Designing a minibinder against a Ligilactobacillus XRE family transcriptional regulator

Target sequence: MSVYKLRNRIRELRTEKNISQAQLASDTGISQQSLSFYEKGSRKPKIEAWQKLADYFGVSVGYLQGIEDKFEPVSELEHQKSHDAIWKGMAKTLRAASVGTIGWEEAYQDLKRYQRKSDELRFEEKQETQQRMFDLALQTFKRRESNEKR

Starting binder sequence, 93 residues: SFTDEEKVKIVKEFIDNNFDYLSEKYLGEILIGLIEFVIKEFNSDKIAEILERVAEKTDNEELKEAAEKAIEEGISDKQIKAIKEVAEDMENN

This is the structural model for those sequences.
Amino acid sequence: MSVYKLRNRIRELRTEKNISQAQLASDTGISQQSLSFYEKGSRKPKIEAWQKLADYFGVSVGYLQGIEDKFEPVSELEHQKSHDAIWKGMAKTLRAASVGTIGWEEAYQDLKRYQRKSDELRFEEKQETQQRMFDLALQTFKRRESNEKR
Amino acid sequence: SFTDEEKVKIVKEFIDNNFDYLSEKYLGEILIGLIEFVIKEFNSDKIAEILERVAEKTDNEELKEAAEKAIEEGISDKQIKAIKEVAEDMENN
Repeated sequence: MSVYKLRNRIRELRTEKNISQAQLASDTGISQQSLSFYEKGSRKPKIEAWQKLADYFGVSVGYLQGIEDKFEPVSELEHQKSHDAIWKGMAKTLRAASVGTIGWEEAYQDLKRYQRKSDELRFEEKQETQQRMFDLALQTFKRRESNEKR
Repeated sequence: SFTDEEKVKIVKEFIDNNFDYLSEKYLGEILIGLIEFVIKEFNSDKIAEILERVAEKTDNEELKEAAEKAIEEGISDKQIKAIKEVAEDMENN
């Protein structure tokens, strides 16, 4: 039997952002009393609360719950949804041009706008990935330094 | 006023720039829309050009095989249906 259960990362992530429970409550709409219970592990958040906290911290629910050792940030999920919306817009544009709802010149300008938006998202994803890799490496380094000083 | 050649080029650029980045679920949905557009807009030779580019860019082997078969055997209702069935499977998975 393991003496240790997986612990959620709510307190760790809040403390790393240097915010109080009161600030987290204000930012997420979750009561401070509930957040205190969640951090202590005396009350489990429901899925809606997990999603709000995961969204706020920019991590996956699994990482926040302590199930995953690497975080899957919510920004990657949001970027995937944005790409899918762009693709649906492109497909609708082509279909509208096919049936004559819009002319091809308008369709071409719309496709170019969607392509520019897609390119911007890919650039943003690259920048966010680089920042997350730096942050993760720094956290790993800090843990290693703390362990070595013991 | 775009010529058919210019329109085909635009569709191929759309495929070139974007097919690598979509999840299979959303690629399936978009592919159904794209197929409906190209069969209504273009003749068989132009449809084959577009399917060749799809086959070249996709990571999905079933879609690649269906597109290549349609090119080789000629564009028909049977071949279009086969490609759409692959796209529907991608959409549902």

The site is a helical face of the regulator, where Trp87, Met90, Ala91, Leu94, Trp104 and Tyr108 offer hydrophobic surface alongside polar Asp84, Lys88, Gln115 and Arg122. The binder meets it with its first two helices and adjoining loops. All structures and binding effects here are computed from modelled interfaces, not measured. Mutations are always in the binder, and each candidate is built on and compared with the best design so far.

1. Q: Binder Ile30 rests against target Trp87 and Ala91, and binder Phe37 against target Leu94, Ala97, Ser98 and Trp104. What do I30W and F37L do?

A: They are computed to be about neutral and are not kept. Trp30 moves to target Met90 and Leu94, while Leu37 retains its predecessor's partners except Leu94. Enlarging one hydrophobic side chain may offset shrinking the other.

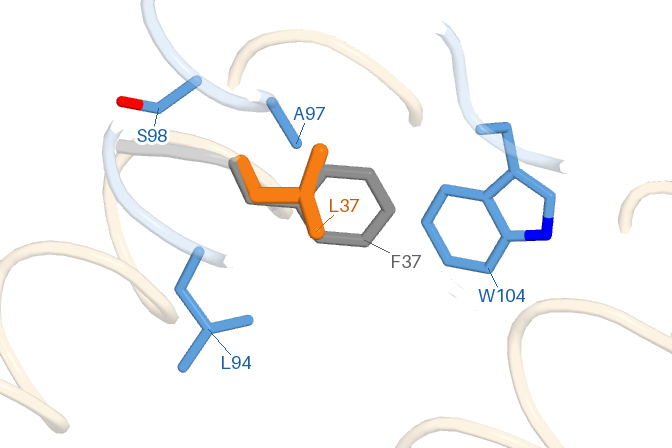
F37L, old binder overlaid on the new pose, with the old side chain gray, the new orange, and target Leu94, Ala97, Ser98 and Trp104 blue. Here and below, any dashes link polar atoms that lie close in one sampled model; the text goes by what most predictions agree on, which may be fewer bonds.

2. Q: Binder Tyr21, in helix 1, lies against target Arg122. How does Y21N fare?

A: It is strongly favored by the calculation and carried forward. Asn21 touches target His83 and forms a backbone hydrogen bond to Gln80, while binder Val11 and Ile15 gain hydrophobic contacts. Helix 1 may settle better in this sequence context.

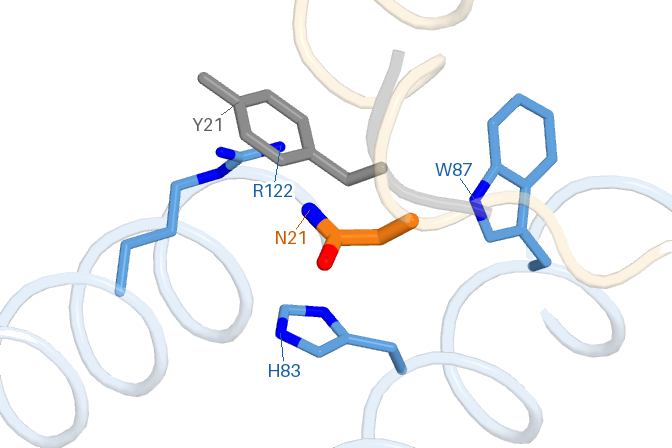
Y21N beside target His83, Trp87 and Arg122.

3. Q: Binder Phe14 contacts target Trp87, Met90 and Tyr114; binder Asn18 hydrogen-bonds to target Gln115, Ser118 and, through backbone, Trp87. What follows from F14Y with N18S?

A: The pair is computed to be strongly unfavorable. The binder docks differently, with Tyr14 meeting target Tyr108, Leu111 and Gln115, and Ser18 making a backbone hydrogen bond to Tyr108. Tyrosine's hydroxyl may suit the original hydrophobic patch poorly, though neither mutation is isolated.

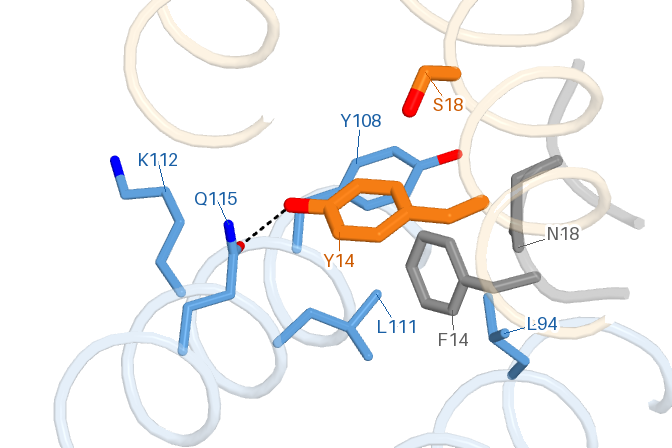
F14Y and N18S near target Tyr108, Leu111 and Gln115, old binder overlaid on the new pose.

4. Q: In helix 2, binder Glu29 touches target Lys88, and binder Phe37 touches target Leu94 and Trp104. What about E29Q and F37S?

A: The calculation strongly disfavors them and finds no reliable docking arrangement. Losing a negative charge beside lysine, a ring over hydrophobic surface, or both could be responsible.

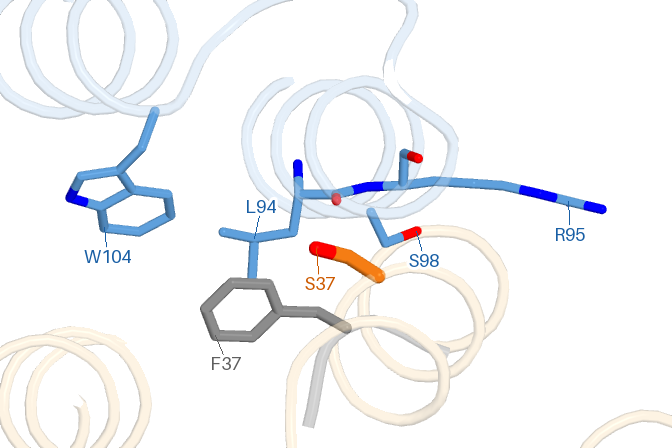
F37S overlaid on the earlier pose, near target Leu94, Ser98 and Trp104.

5. Q: Binder Phe2 lies on target Trp104, Glu105 and Tyr108. Binder Asn18 and Leu22 touch target Trp87, with Asn18 also bonding to target Gln115 and Ser118. How do F2I, N18D and L22F fare?

A: This candidate is computed to be strongly unfavorable, and its placement is uncertain. Added charge and bulk beside Trp87 may interfere, as may removing the ring at position 2.

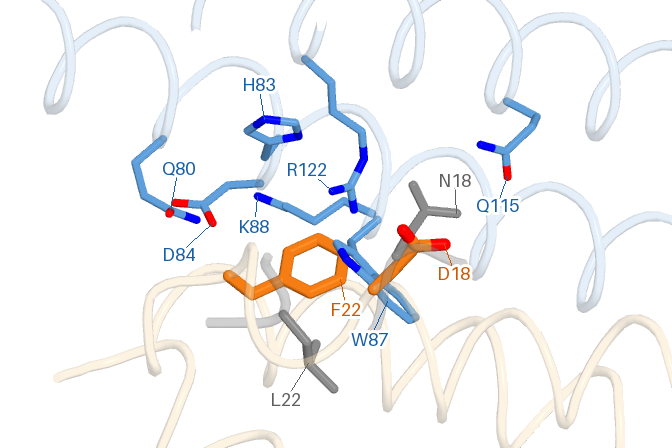
N18D and L22F overlaid on the earlier pose, near target Asp84, Trp87 and Gln115.

6. Q: Binder Ser1 has no consistent partner, Asn21 meets target Gln80 and His83, and binder Glu36 forms a salt bridge with target Arg95. What do S1K, N21Q and E36D do?

A: They are strongly disfavored by the calculation, with no dependable pose. Although two are conservative swaps, changing a side chain's length by one carbon could misplace its polar group.

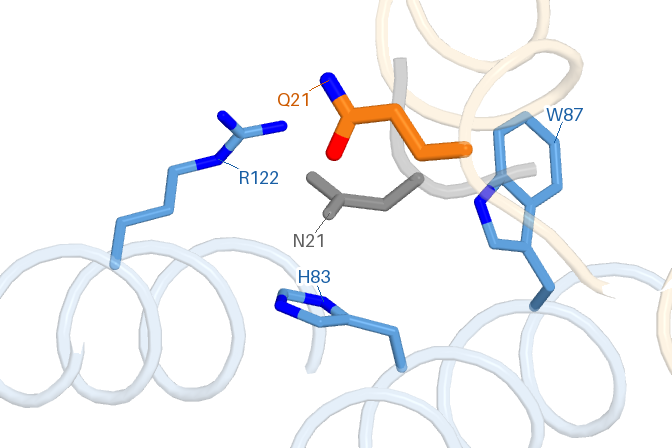
N21Q overlaid on the earlier pose, near target His83, Trp87 and Arg122.

7. Q: Binder Asn18 engages target Trp87, Gln115 and Ser118; binder Asn21 meets target Gln80 and His83; binder Tyr26 leans on target Asp84 and Lys88. What happens with N18S, N21Y and Y26T?

A: The combination is computed to be favorable, and all three are kept. Ser18 still touches Trp87. The restored Tyr21 retains Gln80 and His83 while hydrogen-bonding to target Arg122, and Thr26 adds a hydrogen bond to Asp84. Smaller neighbors may let tyrosine fit better than it originally did, but the gain belongs to the set.

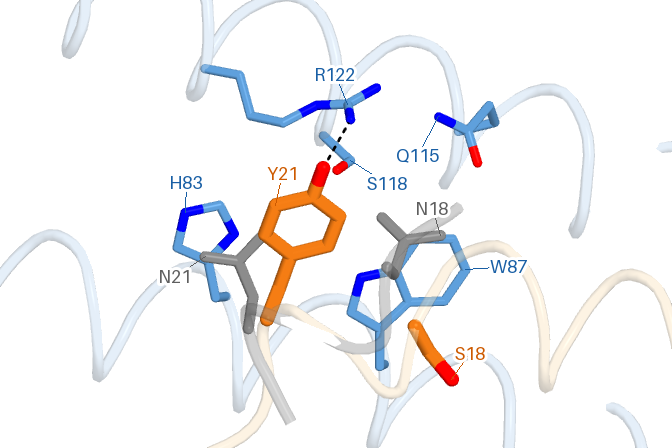
N21Y and N18S beside target His83, Trp87 and Arg122.

8. Q: Binder Ile10 contacts target Trp104 and Tyr108, and binder Phe37 now contacts target Leu94 and Ser98. How do I10L and F37L fare?

A: The calculation favors the pair, and both are carried forward. Leu10 additionally reaches target Ala107 and Leu111, Leu37 keeps the same partners, and binder Lys40 and Glu41 gain hydrogen bonds to target Ser98. The leucines may let both helices fit more closely; their separate contributions are unknown.

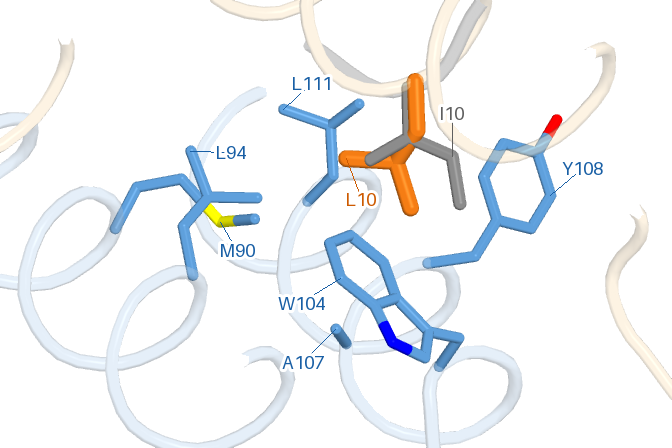
I10L among target Trp104, Ala107, Tyr108 and Leu111.

9. Q: Binder Lys7 touches target Trp104; binder Leu10 nestles among target Trp104, Ala107, Tyr108 and Leu111; binder Leu37 covers target Leu94 and Ser98. What about K7R, L10T and L37K?

A: Together they are computed to be strongly unfavorable, leaving no trustworthy pose. Putting polar threonine and charged lysine against hydrophobic surface is a plausible cause, though Arg7 could contribute.

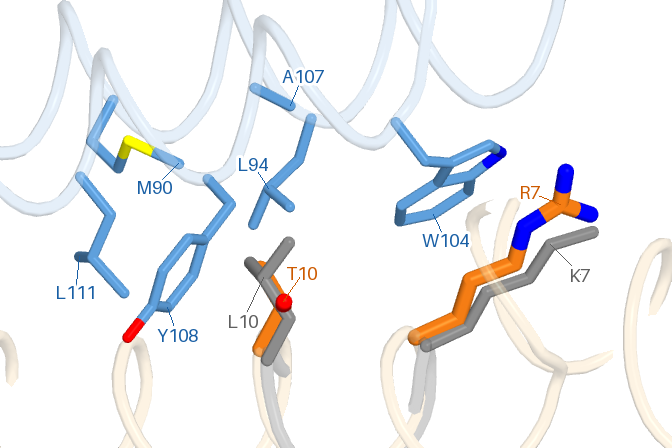
L10T and K7R overlaid on the earlier pose, near target Trp104, Tyr108 and Leu111.

10. Q: Binder Phe14 now sits among target Trp87, Met90, Ala91 and Leu94. What does F14R do?

A: This single mutation is strongly disfavored by the calculation, and the binder cannot be placed reliably. Burying arginine's charge means stripping away water, a cost these nonpolar neighbors probably cannot repay.

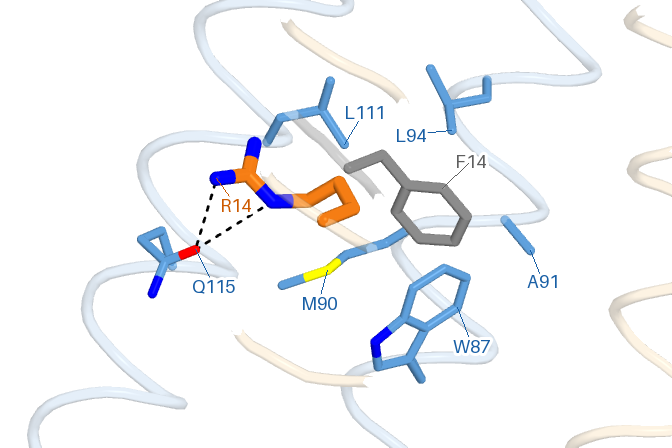
F14R among target Trp87, Met90, Ala91 and Leu94.

11. Q: Binder Ser1 lacks a stable contact, while Asn17 touches target Trp87 and hydrogen-bonds to target Gln115. What follows from S1T and N17K?

A: The computed effect is about neutral, so neither is kept. Thr1 grazes target Glu105, and Lys17 touches the same partners without the hydrogen bond, suggesting that bond is dispensable.

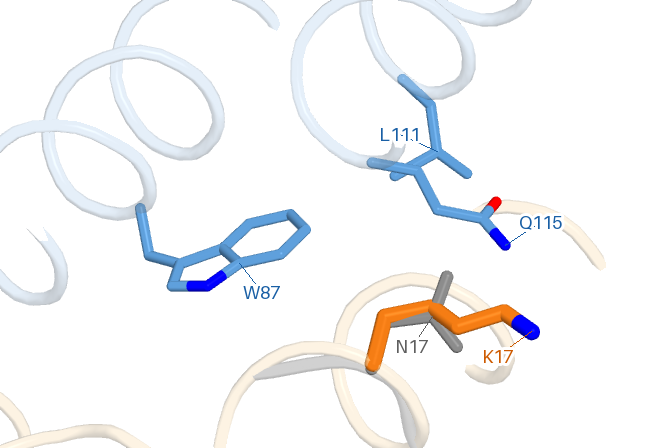
N17K beside target Trp87, Leu111 and Gln115.

12. Q: Binder Ser18 abuts target Trp87, and binder Glu29 forms a salt bridge with target Lys88. How do S18M and E29V fare?

A: They are computed to be strongly unfavorable, and no convincing pose emerges. Valine cannot form the salt bridge and methionine may crowd Trp87; either could explain the loss.

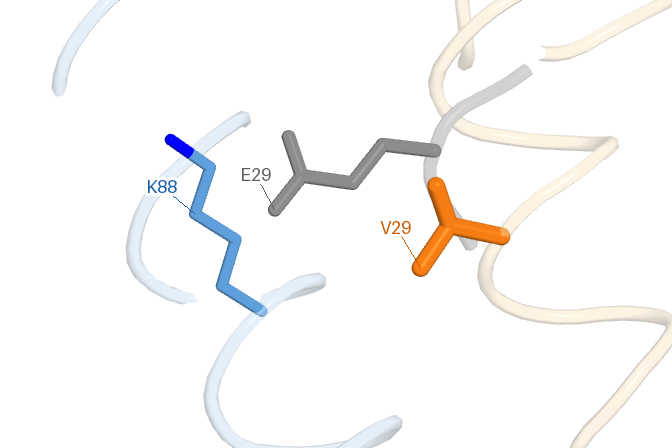
E29V beside target Lys88.

13. Q: With binder Ser1 still lacking a regular partner and Phe14 against target Trp87, Met90, Ala91 and Leu94, what do S1A and F14E do?

A: The calculation strongly disfavors them and leaves the docking unresolved. Ala1 is not tested alone, but the parallel with F14R suggests this patch rejects charge of either sign.

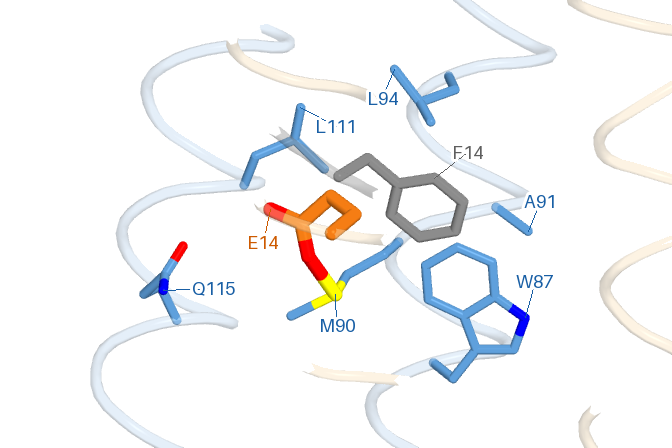
F14E among target Trp87, Met90, Ala91 and Leu94.

14. Q: Binder Ile30 presses against target Trp87, Lys88 and Ala91. What is the effect of I30T?

A: It is computed to be unfavorable. Thr30 only brushes Ala91, and binder Lys40 loses its hydrogen bond to the backbone of target Ser98. Threonine branches like isoleucine but is probably too small and polar to fill this space.

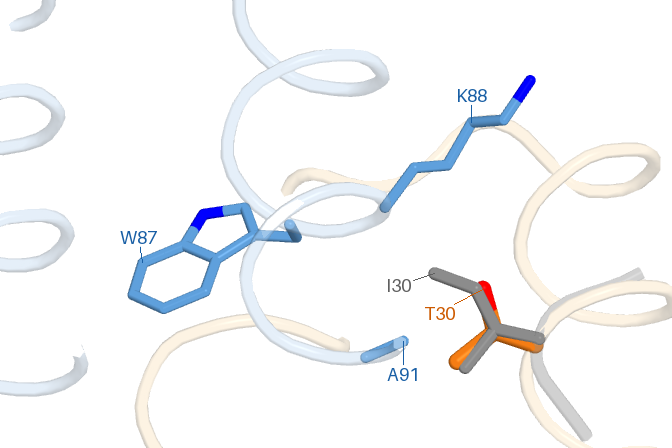
I30T beside target Trp87, Lys88 and Ala91.

15. Q: Binder Leu22 touches target Trp87. Binder Lys40 and Glu41 hydrogen-bond to target Ser98, with Glu41 also touching target Trp104. What about L22F, K40M and E41N?

A: This candidate is strongly disfavored by the calculation. The binder shifts, bringing Phe22 to target Trp104, Met40 to target Arg122 and Asn41 to target Trp87. Lost polar anchors or added loop bulk may unsettle the earlier arrangement.

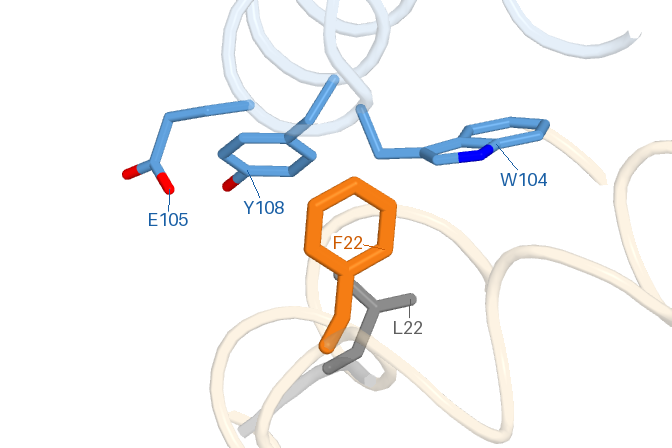
L22F near target Trp104, Glu105 and Tyr108, old binder overlaid on the new pose.

The best design overall is candidate 8, which the calculation strongly favors over the start and whose interface is predicted with confidence. It carries I10L, N18S, Y26T and F37L, with position 21 back to tyrosine.

Final binder sequence: SFTDEEKVKLVKEFIDNSFDYLSEKTLGEILIGLIELVIKEFNSDKIAEILERVAEKTDNEELKEAAEKAIEEGISDKQIKAIKEVAEDMENN

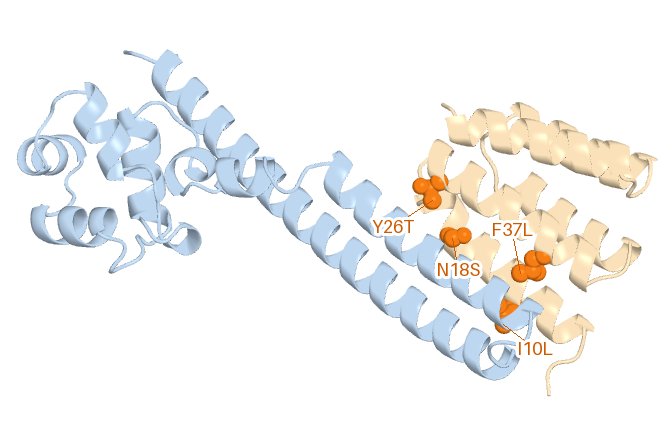
The final complex, with the target pale blue, the binder pale orange and side chains that differ from the start as orange spheres.

The predictions favor a hydrophobic center: binder Phe14 against target Trp87, Met90, Ala91 and Leu94, with binder Leu22 and Ile30 also enclosing Trp87. Binder Phe2 and Leu10 cover target Trp104 and Tyr108, and binder Leu37 covers target Leu94.

Around that center they favor matched polar groups, although the evidence comes mostly from combined mutations. A small binder Ser18 accompanies Tyr21, which bonds to target Arg122. Binder Thr26 pairs with target Asp84, binder Glu29 with target Lys88, and binder Lys40 and Glu41 with target Ser98. Binder positions 1 and 17 appear to allow some variation.

The predictions argue most directly against charge at binder position 14 and a small polar residue at 30. Less directly, they discourage polar residues at 10 or 37, phenylalanine at 22 and removal of the acid at 29.